The target is an endonuclease/exonuclease/phosphatase domain-containing protein.

Target sequence: MRLATFNILHGRSLVDDRVDVDRFADAVRALDADVLALQEVDRDQPRSHRADLTAVAAEAAGAVEHRFVATLVGEPGVWTAPTGEHQPGRAAYGIAVVSRFPVSAWRTVLLPAPRTRVPVRFPGSRLPTLVRDEPRAALVARVDAPGGPLTVACTHLTFVPGRNLTQLVRLTRSLAAETPDGEPVVLLGDLNIDAPQAARTSGWRPLASAATFPVGEPARQLDHVLAHGAVRATEPGVAVDTGLSDHRALVVPVALGGEHHASPTRAHAADEDHAPPTAAVGEPRRRAARTVED

Starting minibinder sequence: MKYRVYISSSEYYALMDALKDNTEASKAEAFKILEKIFKRNGFDLEEYLEAVISGKSDDPFTPDEIENAKQLLKEYRAYKAKQ

Predicted starting complex, target first:
């Protein structure tokens, strides 16, 4: 099956600075994903023509299940934090999952809004922290996939260095604790964390290795597919320039179950995903000091 | 009036890229980006800073944040005078 994650920038193209709902639908269709995790999703926003972009994506993907979770409610200039899992009948902005397979359970993980503002420092000056980070959440779907149940989590972590690592640890701990033993889990999303650090911090296996940001000449992998348990990539993941957003979509074909060939064949538990994470695509893993620039 | 300003990932990365050099040109570019961020949130940057300093914001700021707002307002006015 094909898993994908895509930060859609509310459907905006950087080429024309417009949201075109039909172009967005075409982009989603071209991904040909069985389960698609979306970030920066508008619902009933003027800038996206009052569209329900989750519903548009679900139709374009041929999905049988979809869900949206607001992380901000209202419109630019009058944003409020969400008061529940769903904000129906109001303008909102958040995350979504669409699935071609039935979903047996949905839940939302709230990641605490930081009390402090985002630090912005001019070199050689004390600039104030005036801006707030957006509230964060994860949307979790237990999917009845080919080969068995698969838990798929969609998130969009903060870009604030250090805070995104704390959010990742909290989220992966929650997912592992709430998923039945023997059922695989995949985290899809814009983590705002470089690939080596995302794997190290979570202890989860990357199923894709490809630069996703910026869309034109990608230099960083900010979008990830992280796995826990018996799920593996069957082909290298691909970063797709969809013609919209400042991110590429990240698409990876996966299969449930253990490896189709065991590396150490004598130890059953050693046949699982305990092998060190490796780059499954042609992009080399960097070991360069990623000091304080994140 | 709510005085909350949210920044997107794209805006944050653009601002940090503009600030990588400590030059007058880099600071000028950073102020253009800040103006766009505040305008997207429904605010004029100078008016917003004045509201923070005068305590008219309903978004609480610490004494250190208020002092930093005074510093930023001073630098922003100097930038505007050169435009």
């Amino acid at each position: 099956m094909r898993l994908a994650t895509f930060n859609i920038l509310h459907g905006r193209s950087l080429v024309d600075d417009r949201v075109d709902v039909d172009r967005f639908a075409d982009a989603v269709r071209a991904l040909d994903a069985d389960v698609l995790a979306l970030q920066e999703v508008d619902r009933d926003q003027p800038r996206s023509h009052r569209a329900d972009l989750t519903a548009v994506a679900a139709e374009a993907a041929g999905a049988v299940e979809h869900r949206f979770v607001a992380t901000l409610v209202g419109e630019p200039g009058v944003w409020t934090a969400p008061t529940g899992e769903h904000q129906p009948g109001r303008a909102a902005y958040g995350i979504a999952v669409v699935s071609r397979f039935p979903v047996s359970a949905w839940r939302t993980v709230l990641l605490p809004a930081p009390r402090t503002r985002v630090p912005v420092r001019f070199p050689g000056s004390r600039l104030p922290t005036l801006v707030r980070d957006e509230p964060r959440a994860a949307l979790v779907a237990r999917v009845d996939a080919p080969g068995g149940p698969l838990t798929v989590a969609c998130t969009h972590l903060t870009f604030v260095p250090g805070r995104n690592l704390t959010q990742l640890v909290r989220l992966t701990r929650s997912l592992a604790a709430e998923t039945p033993d023997g059922e695989p889990v995949v985290l899809l999303g814009d983590l705002n964390i470089d690939a080596p650090q995302a794997a190290r911090t979570s202890g989860w296996r990357p199923l894709a290795s490809a630069a996703t940001f910026p869309v034109g000449e990608p230099a960083r992998q900010l979008d990830h597919v992280l796995a826990h348990g018996a799920v593996r990539a069957t082909e290298p993941g691909v970063a797709v320039d969809t013609g919209l957003s400042d991110h590429r979509a990240l698409v990876v074909p996966v299969a449930l179950g253990g490896e189709h060939h065991a590396s150490p064949t004598r130890a059953h538990a050693a046949d699982e995903d305990h092998a060190p994470p490796t780059a499954a695509v042609g992009e080399p893993r960097r070991r360069a000091a990623r000091t304080v620039e994140d | 009036m709510k005085y909350r300003v949210y920044i997107s990932s794209s805006e944050y990365y653009a601002l940090m890229d503009a600030l990588k050099d400590n030059t007058e040109a880099s600071k000028a570019e950073a102020f253009k980006i800040l103006e766009k961020i505040f305008k997207r949130n429904g605010f004029d940057l100078e008016e917003y800073l004045e509201a923070v300093i005068s305590g008219k914001s309903d978004d609480p700021f610490t004494p250190d944040e208020i002092e930093n707002a005074k510093q930023l307002l001073k630098e922003y006015r100097a930038y505007k005078a050169k435009q």

Nothing here is measured in the laboratory: every structure and every effect on binding is a computational prediction.

In the first round, upon D59L+F61Y, the complex is predicted to form less readily. Both positions lie in a binder loop, where D59 makes salt bridges to target R117 and R132, and F61 rests against target R117 and L130. The variant cannot be placed on the target with confidence, so its new contacts are unknown. Removing an acid from between arginines is a plausible cost, but the added hydroxyl at 61 could also contribute.

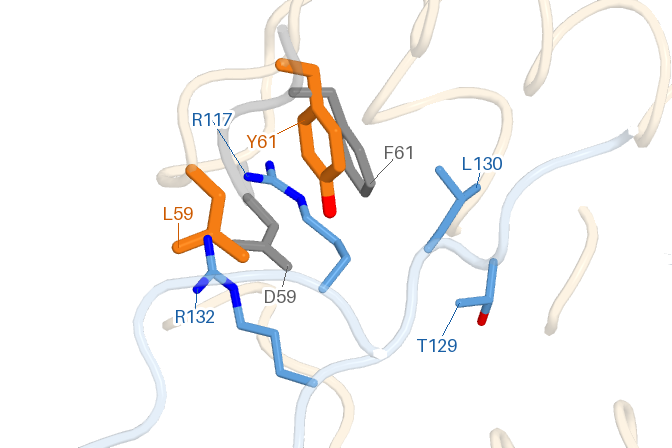
F61Y and D59L near target R117, L130 and R132, with old side chains in gray, new ones in orange and target residues in blue. Throughout, dashed lines are the polar contacts of just the one model drawn; a bond that most other predictions lack is treated as absent in the text.

What Y13E+L19N does to predicted binding, relative to the parent sequence, is essentially nothing. In the binder's first helix, Y13 hydrogen-bonds to target N192 and lies against F213 and L222. Glutamate keeps only the F213 contact but finds a salt bridge to target R220. Binder N19 retains the leucine's contacts with target F122 and P123 and adds a hydrogen bond to the R121 backbone. Gains and losses may cancel, and the starting sequence remains the parent.

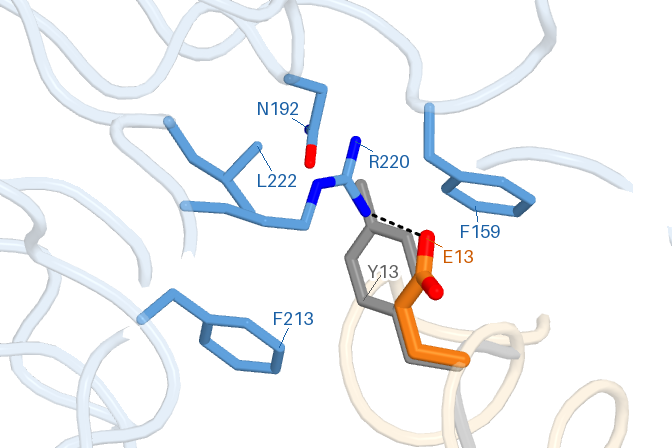
Y13E beside target N192, F213, R220 and L222.

For binding to the target, S9T+L15A is predicted to be detrimental. Also in the first helix, S9 touches target F159 and hydrogen-bonds to N192, while L15 meets target V120. The variant has no reliable modelled position. Threonine adds a branch close to the helix backbone and alanine removes most of a hydrophobic side chain, so either could be responsible.

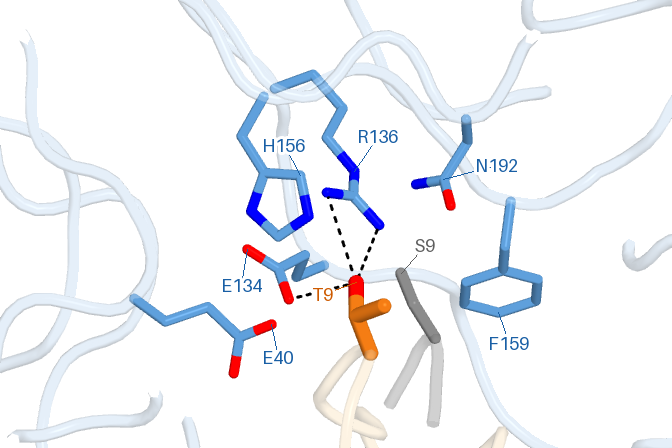
S9T among target H156, F159 and N192.

The computed affinity conferred by S10T+D59H trails that of the parent sequence. Binder S10 donates a hydrogen bond to target D246, and histidine cannot reproduce the salt bridges of binder D59. Again the complex is too uncertain to read. Both variants lacking D59 lose ground, which suggests the acid helps the starting design, though it is never changed alone.

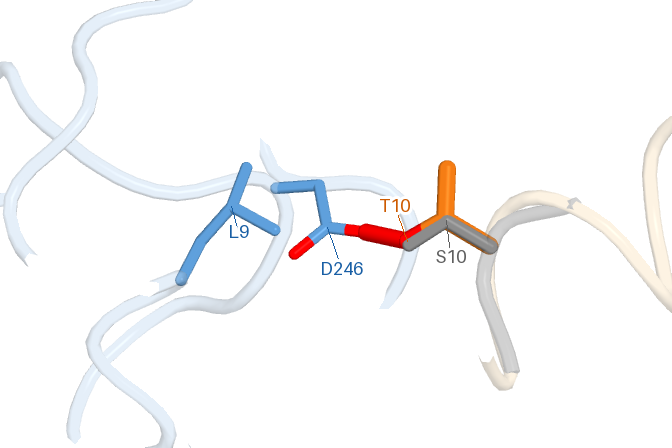
S10T next to target L9 and D246.

Carrying S9Q+L19G, the binder is predicted to bind better than the parent sequence. Glutamine keeps the serine's contacts with target F159 and N192, and reaches farther to hydrogen-bond with H156, D190 and H247. An amide, which both donates and accepts hydrogen bonds, should suit that polar cluster. Binder G19 now only grazes target R121 to P123, but binder M16 gains contact with R121 and binder N22 bonds to the target G124 backbone. The bond from binder S10 to target D246 is lost. Q9 is the likelier source of the gain, though it is not isolated, and both replacements are carried forward.

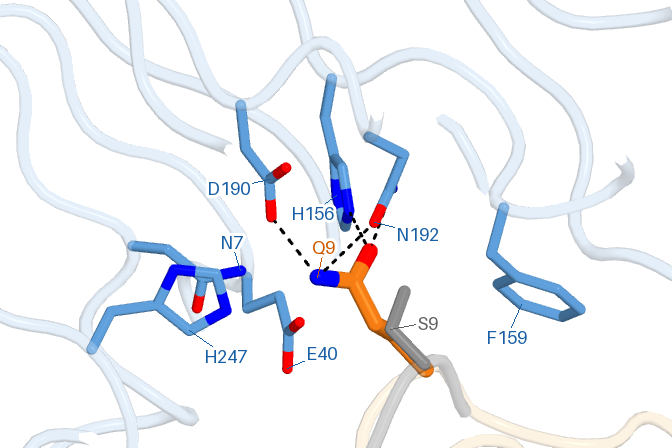
S9Q with target H156, F159, D190, N192 and H247.

If the binder undergoes M16Y+E65V, its complex is expected to form far less readily. M16 lies along target V120 and R121, while E65, in the fourth helix, pairs with target R117 and hydrogen-bonds to T129. No trustworthy arrangement emerges for the variant. Valine cannot make those polar interactions, and a rigid ring may fit poorly where flexible methionine sits, so the parent stands.

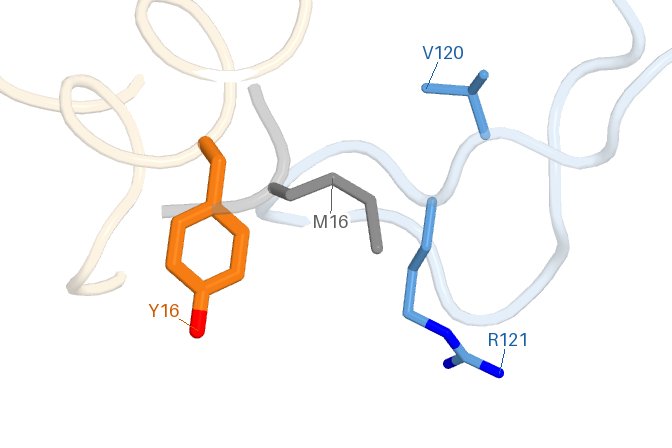
M16Y beside target V120 and R121.

Upon V5P+N68L, the modelled complex forms more readily, and this becomes the parent sequence. In the binder's N-terminal loop, proline preserves the valine's contact with target V131 and its backbone hydrogen bond to R132, perhaps while stiffening the segment. In the fourth helix, leucine extends the asparagine's contact with target P128 to R126, offering a nonpolar surface suited to a proline ring and an arginine's aliphatic stem. Binder K27 and L49 also pick up target F122 and L130, respectively.

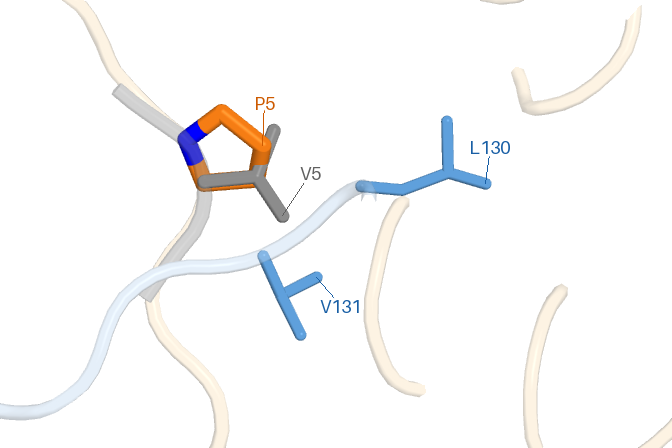
V5P alongside target L130 and V131.

What R4L+L49I does to predicted binding is improve it. Binder R4 sits against target R132, positive charge beside positive charge. Leucine removes that likely repulsion, nestles among target R117, L130 and R132, and makes a backbone hydrogen bond to R132. In the third helix, I49 gives up the leucine's contact with target L130. Elsewhere, binder E65 gains target P128 and the T129 backbone, while binder P5 leaves target V131 and binder M16 and N22 lose hydrogen bonds. The chemistry points to position 4, but the pair is tested and kept together.

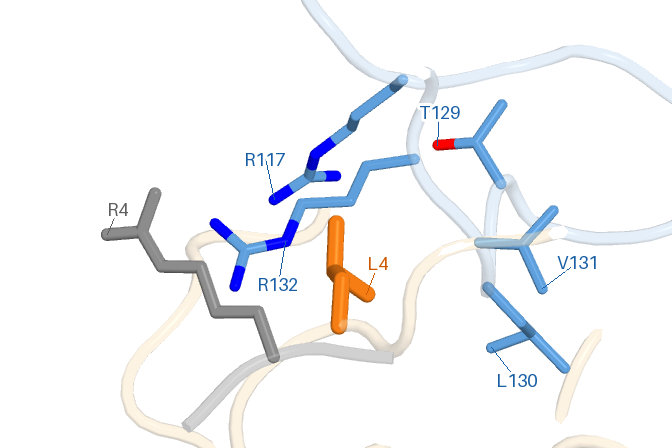
R4L among target R117, L130 and R132.

For predicted binding, Y13R+E75D is strongly detrimental. Arginine keeps the tyrosine's contact with target F213 and forms a salt bridge to D246, but abandons N192 and L222. Binder I7 also loses target F159, and binder Q9 its bond to target D190. E75, in the fourth helix, only brushes target F122 and S125, and aspartate makes no lasting contact. The new ion pair apparently fails to compensate, and neither replacement is kept.

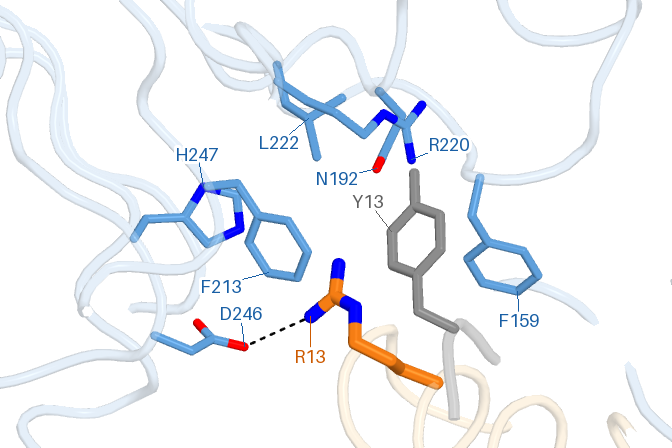
Y13R near target N192, F213, L222 and D246.

The computed affinity conferred by I7V+S8D falls far below that of the parent sequence. Just before the first helix, I7 fits among target V118, V131 and F159 and shares a backbone hydrogen bond with R132. Valine, one carbon smaller, retains only V131. Binder S8 scarcely reaches target F159, and D8 finds no stable partner. Binder L4 also loses its bond to target R132. An underfilled hydrophobic site may loosen the whole loop, though an acid near target E134 could hurt too.

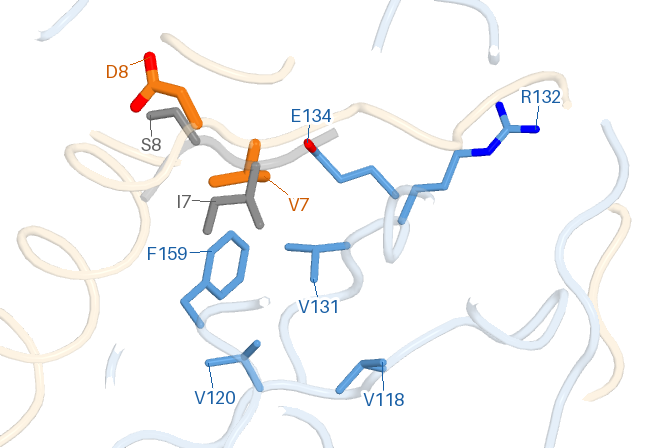
I7V and S8D with target V118, V131, R132, E134 and F159.

Carrying Y13D+A69I, the binder is predicted to bind much worse than the parent sequence. Aspartate holds none of the tyrosine's contacts with target N192, F213 and L222, and binder Q9 loses its bonds to target H156 and D190. In the fourth helix, isoleucine turns the alanine's glancing contact with target P128 into a firm one, without rescuing the variant. Glutamate at 13 reaches target F213 and R220 in an earlier parent, so aspartate may simply be too short.

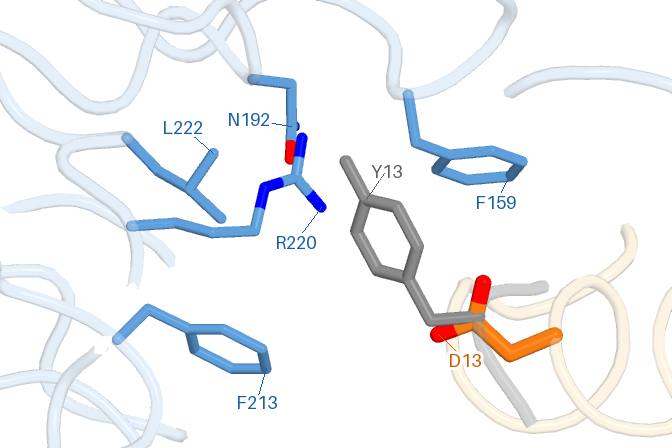
Y13D near target N192, F213, R220 and L222.

If the binder undergoes G19L+E29K+E75D, its complex is expected to form far less readily. Leucine restores the original contacts of position 19 with target F122 and P123. Position 29, in the second helix, stays clear of the target with either charge, as does D75. Yet the distant binder L4 loses target R117, L130 and its bond to R132. The local contacts do not explain this, and because E75D appears in another losing variant, the leucine cannot be singled out.

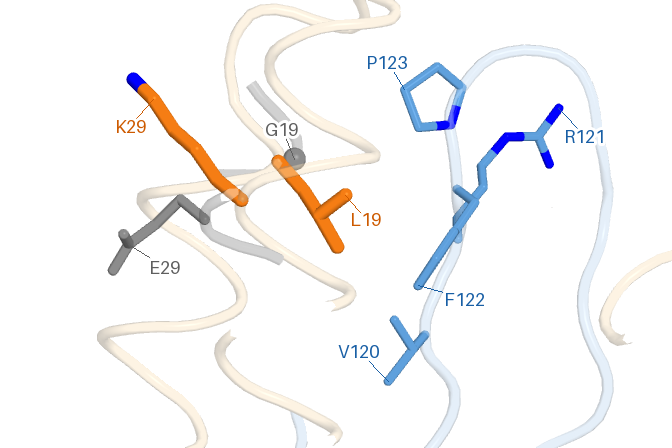
G19L and E29K, shown with target V120, R121, F122 and P123.

Upon M16Q+S26A+Y48F, the complex is predicted to form more readily. Glutamine gives up the methionine's contact with target V120 but stays against R121 and hydrogen-bonds to its backbone, a natural partner for an amide. In the second helix, A26 touches target P123 as serine does, and alanine generally favors a helix. In the third, Y48 only skims target L130 and F48 has no persistent contact. Binder E65 loses its salt bridge to target R117. The credit cannot be divided, and all three replacements enter the parent sequence.

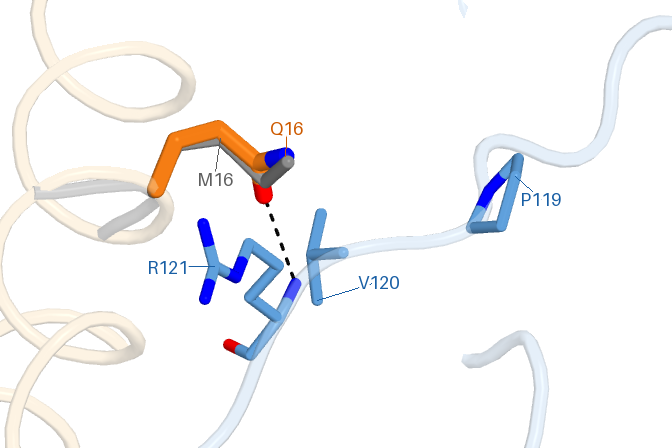
M16Q along target P119, V120 and R121.

What L4I+S8G does to predicted binding is reduce it sharply. Isoleucine trades the leucine's contacts with target R117 and L130 for V131, keeping R132. Glycine, like serine, makes only marginal contact, here with target E134 and F159. Binder E65 loses its bond to the target T129 backbone, although binder L34, F38 and F48 gain hydrophobic contacts. Altered branching at 4 or extra flexibility at 8 may shift the loop, and the parent is retained.

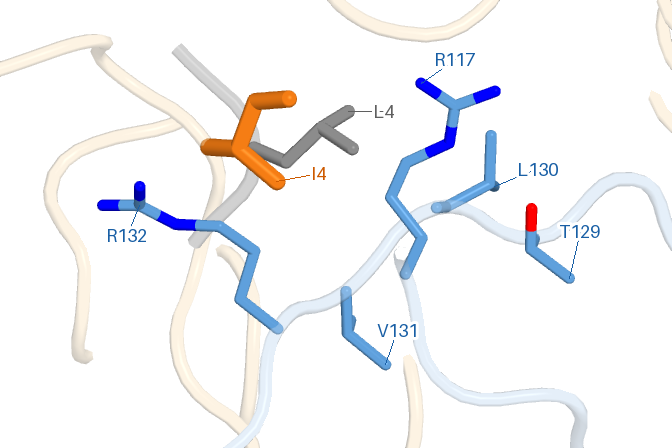
L4I among target R117, L130, V131 and R132.

The best design therefore carries R4L+V5P+S9Q+M16Q+L19G+S26A+Y48F+L49I+N68L. Its modelled interface is confident, and its predicted binding is far better than that of the start.

Final sequence: MKYLPYISQSEYYALQDAGKDNTEAAKAEAFKILEKIFKRNGFDLEEFIEAVISGKSDDPFTPDEIELAKQLLKEYRAYKAKQ

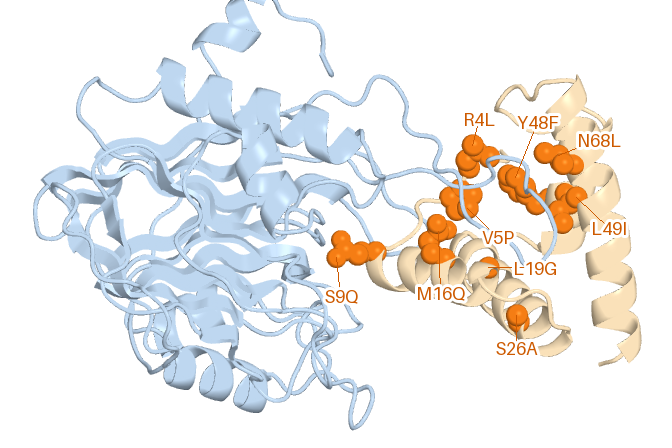
The whole final complex, with the target in pale blue, the binder in pale orange and side chains that differ from the start as orange spheres.

The predictions favor a binder that embraces the target loop from R117 to E134 while reaching into the neighboring polar cluster. At the binder's N-terminus, they favor leucine at 4 beside target R117, L130 and R132, with P5 and I7 bonding to the R132 backbone. Binder Y6 lies against target L72 and W79, and I7 and Y12 cover target V118 and F159. In the first helix, they favor glutamine at 9 for target H156, D190, N192 and H247, tyrosine at 13 for N192, F213 and L222, leucine at 15 for V120, and glutamine at 16 for the R121 backbone. The largely nonpolar target stretch from F122 to L130 is met by binder A26, A30, F31, F38, F61, L68 and L72, with E65 hydrogen-bonding to target T129.

With the caveat that no replacement is tested alone, the predictions argue against positive charge or isoleucine at binder position 4, smaller side chains at 7 and 15, and arginine or aspartate at 13. They also disfavor variants that replace S8, shorten E75, or remove the acids at 59 and 65. A new salt bridge or hydrophobic contact seems worth little when it comes with a loosened N-terminal loop or a weakened hydrogen-bond network around binder Q9.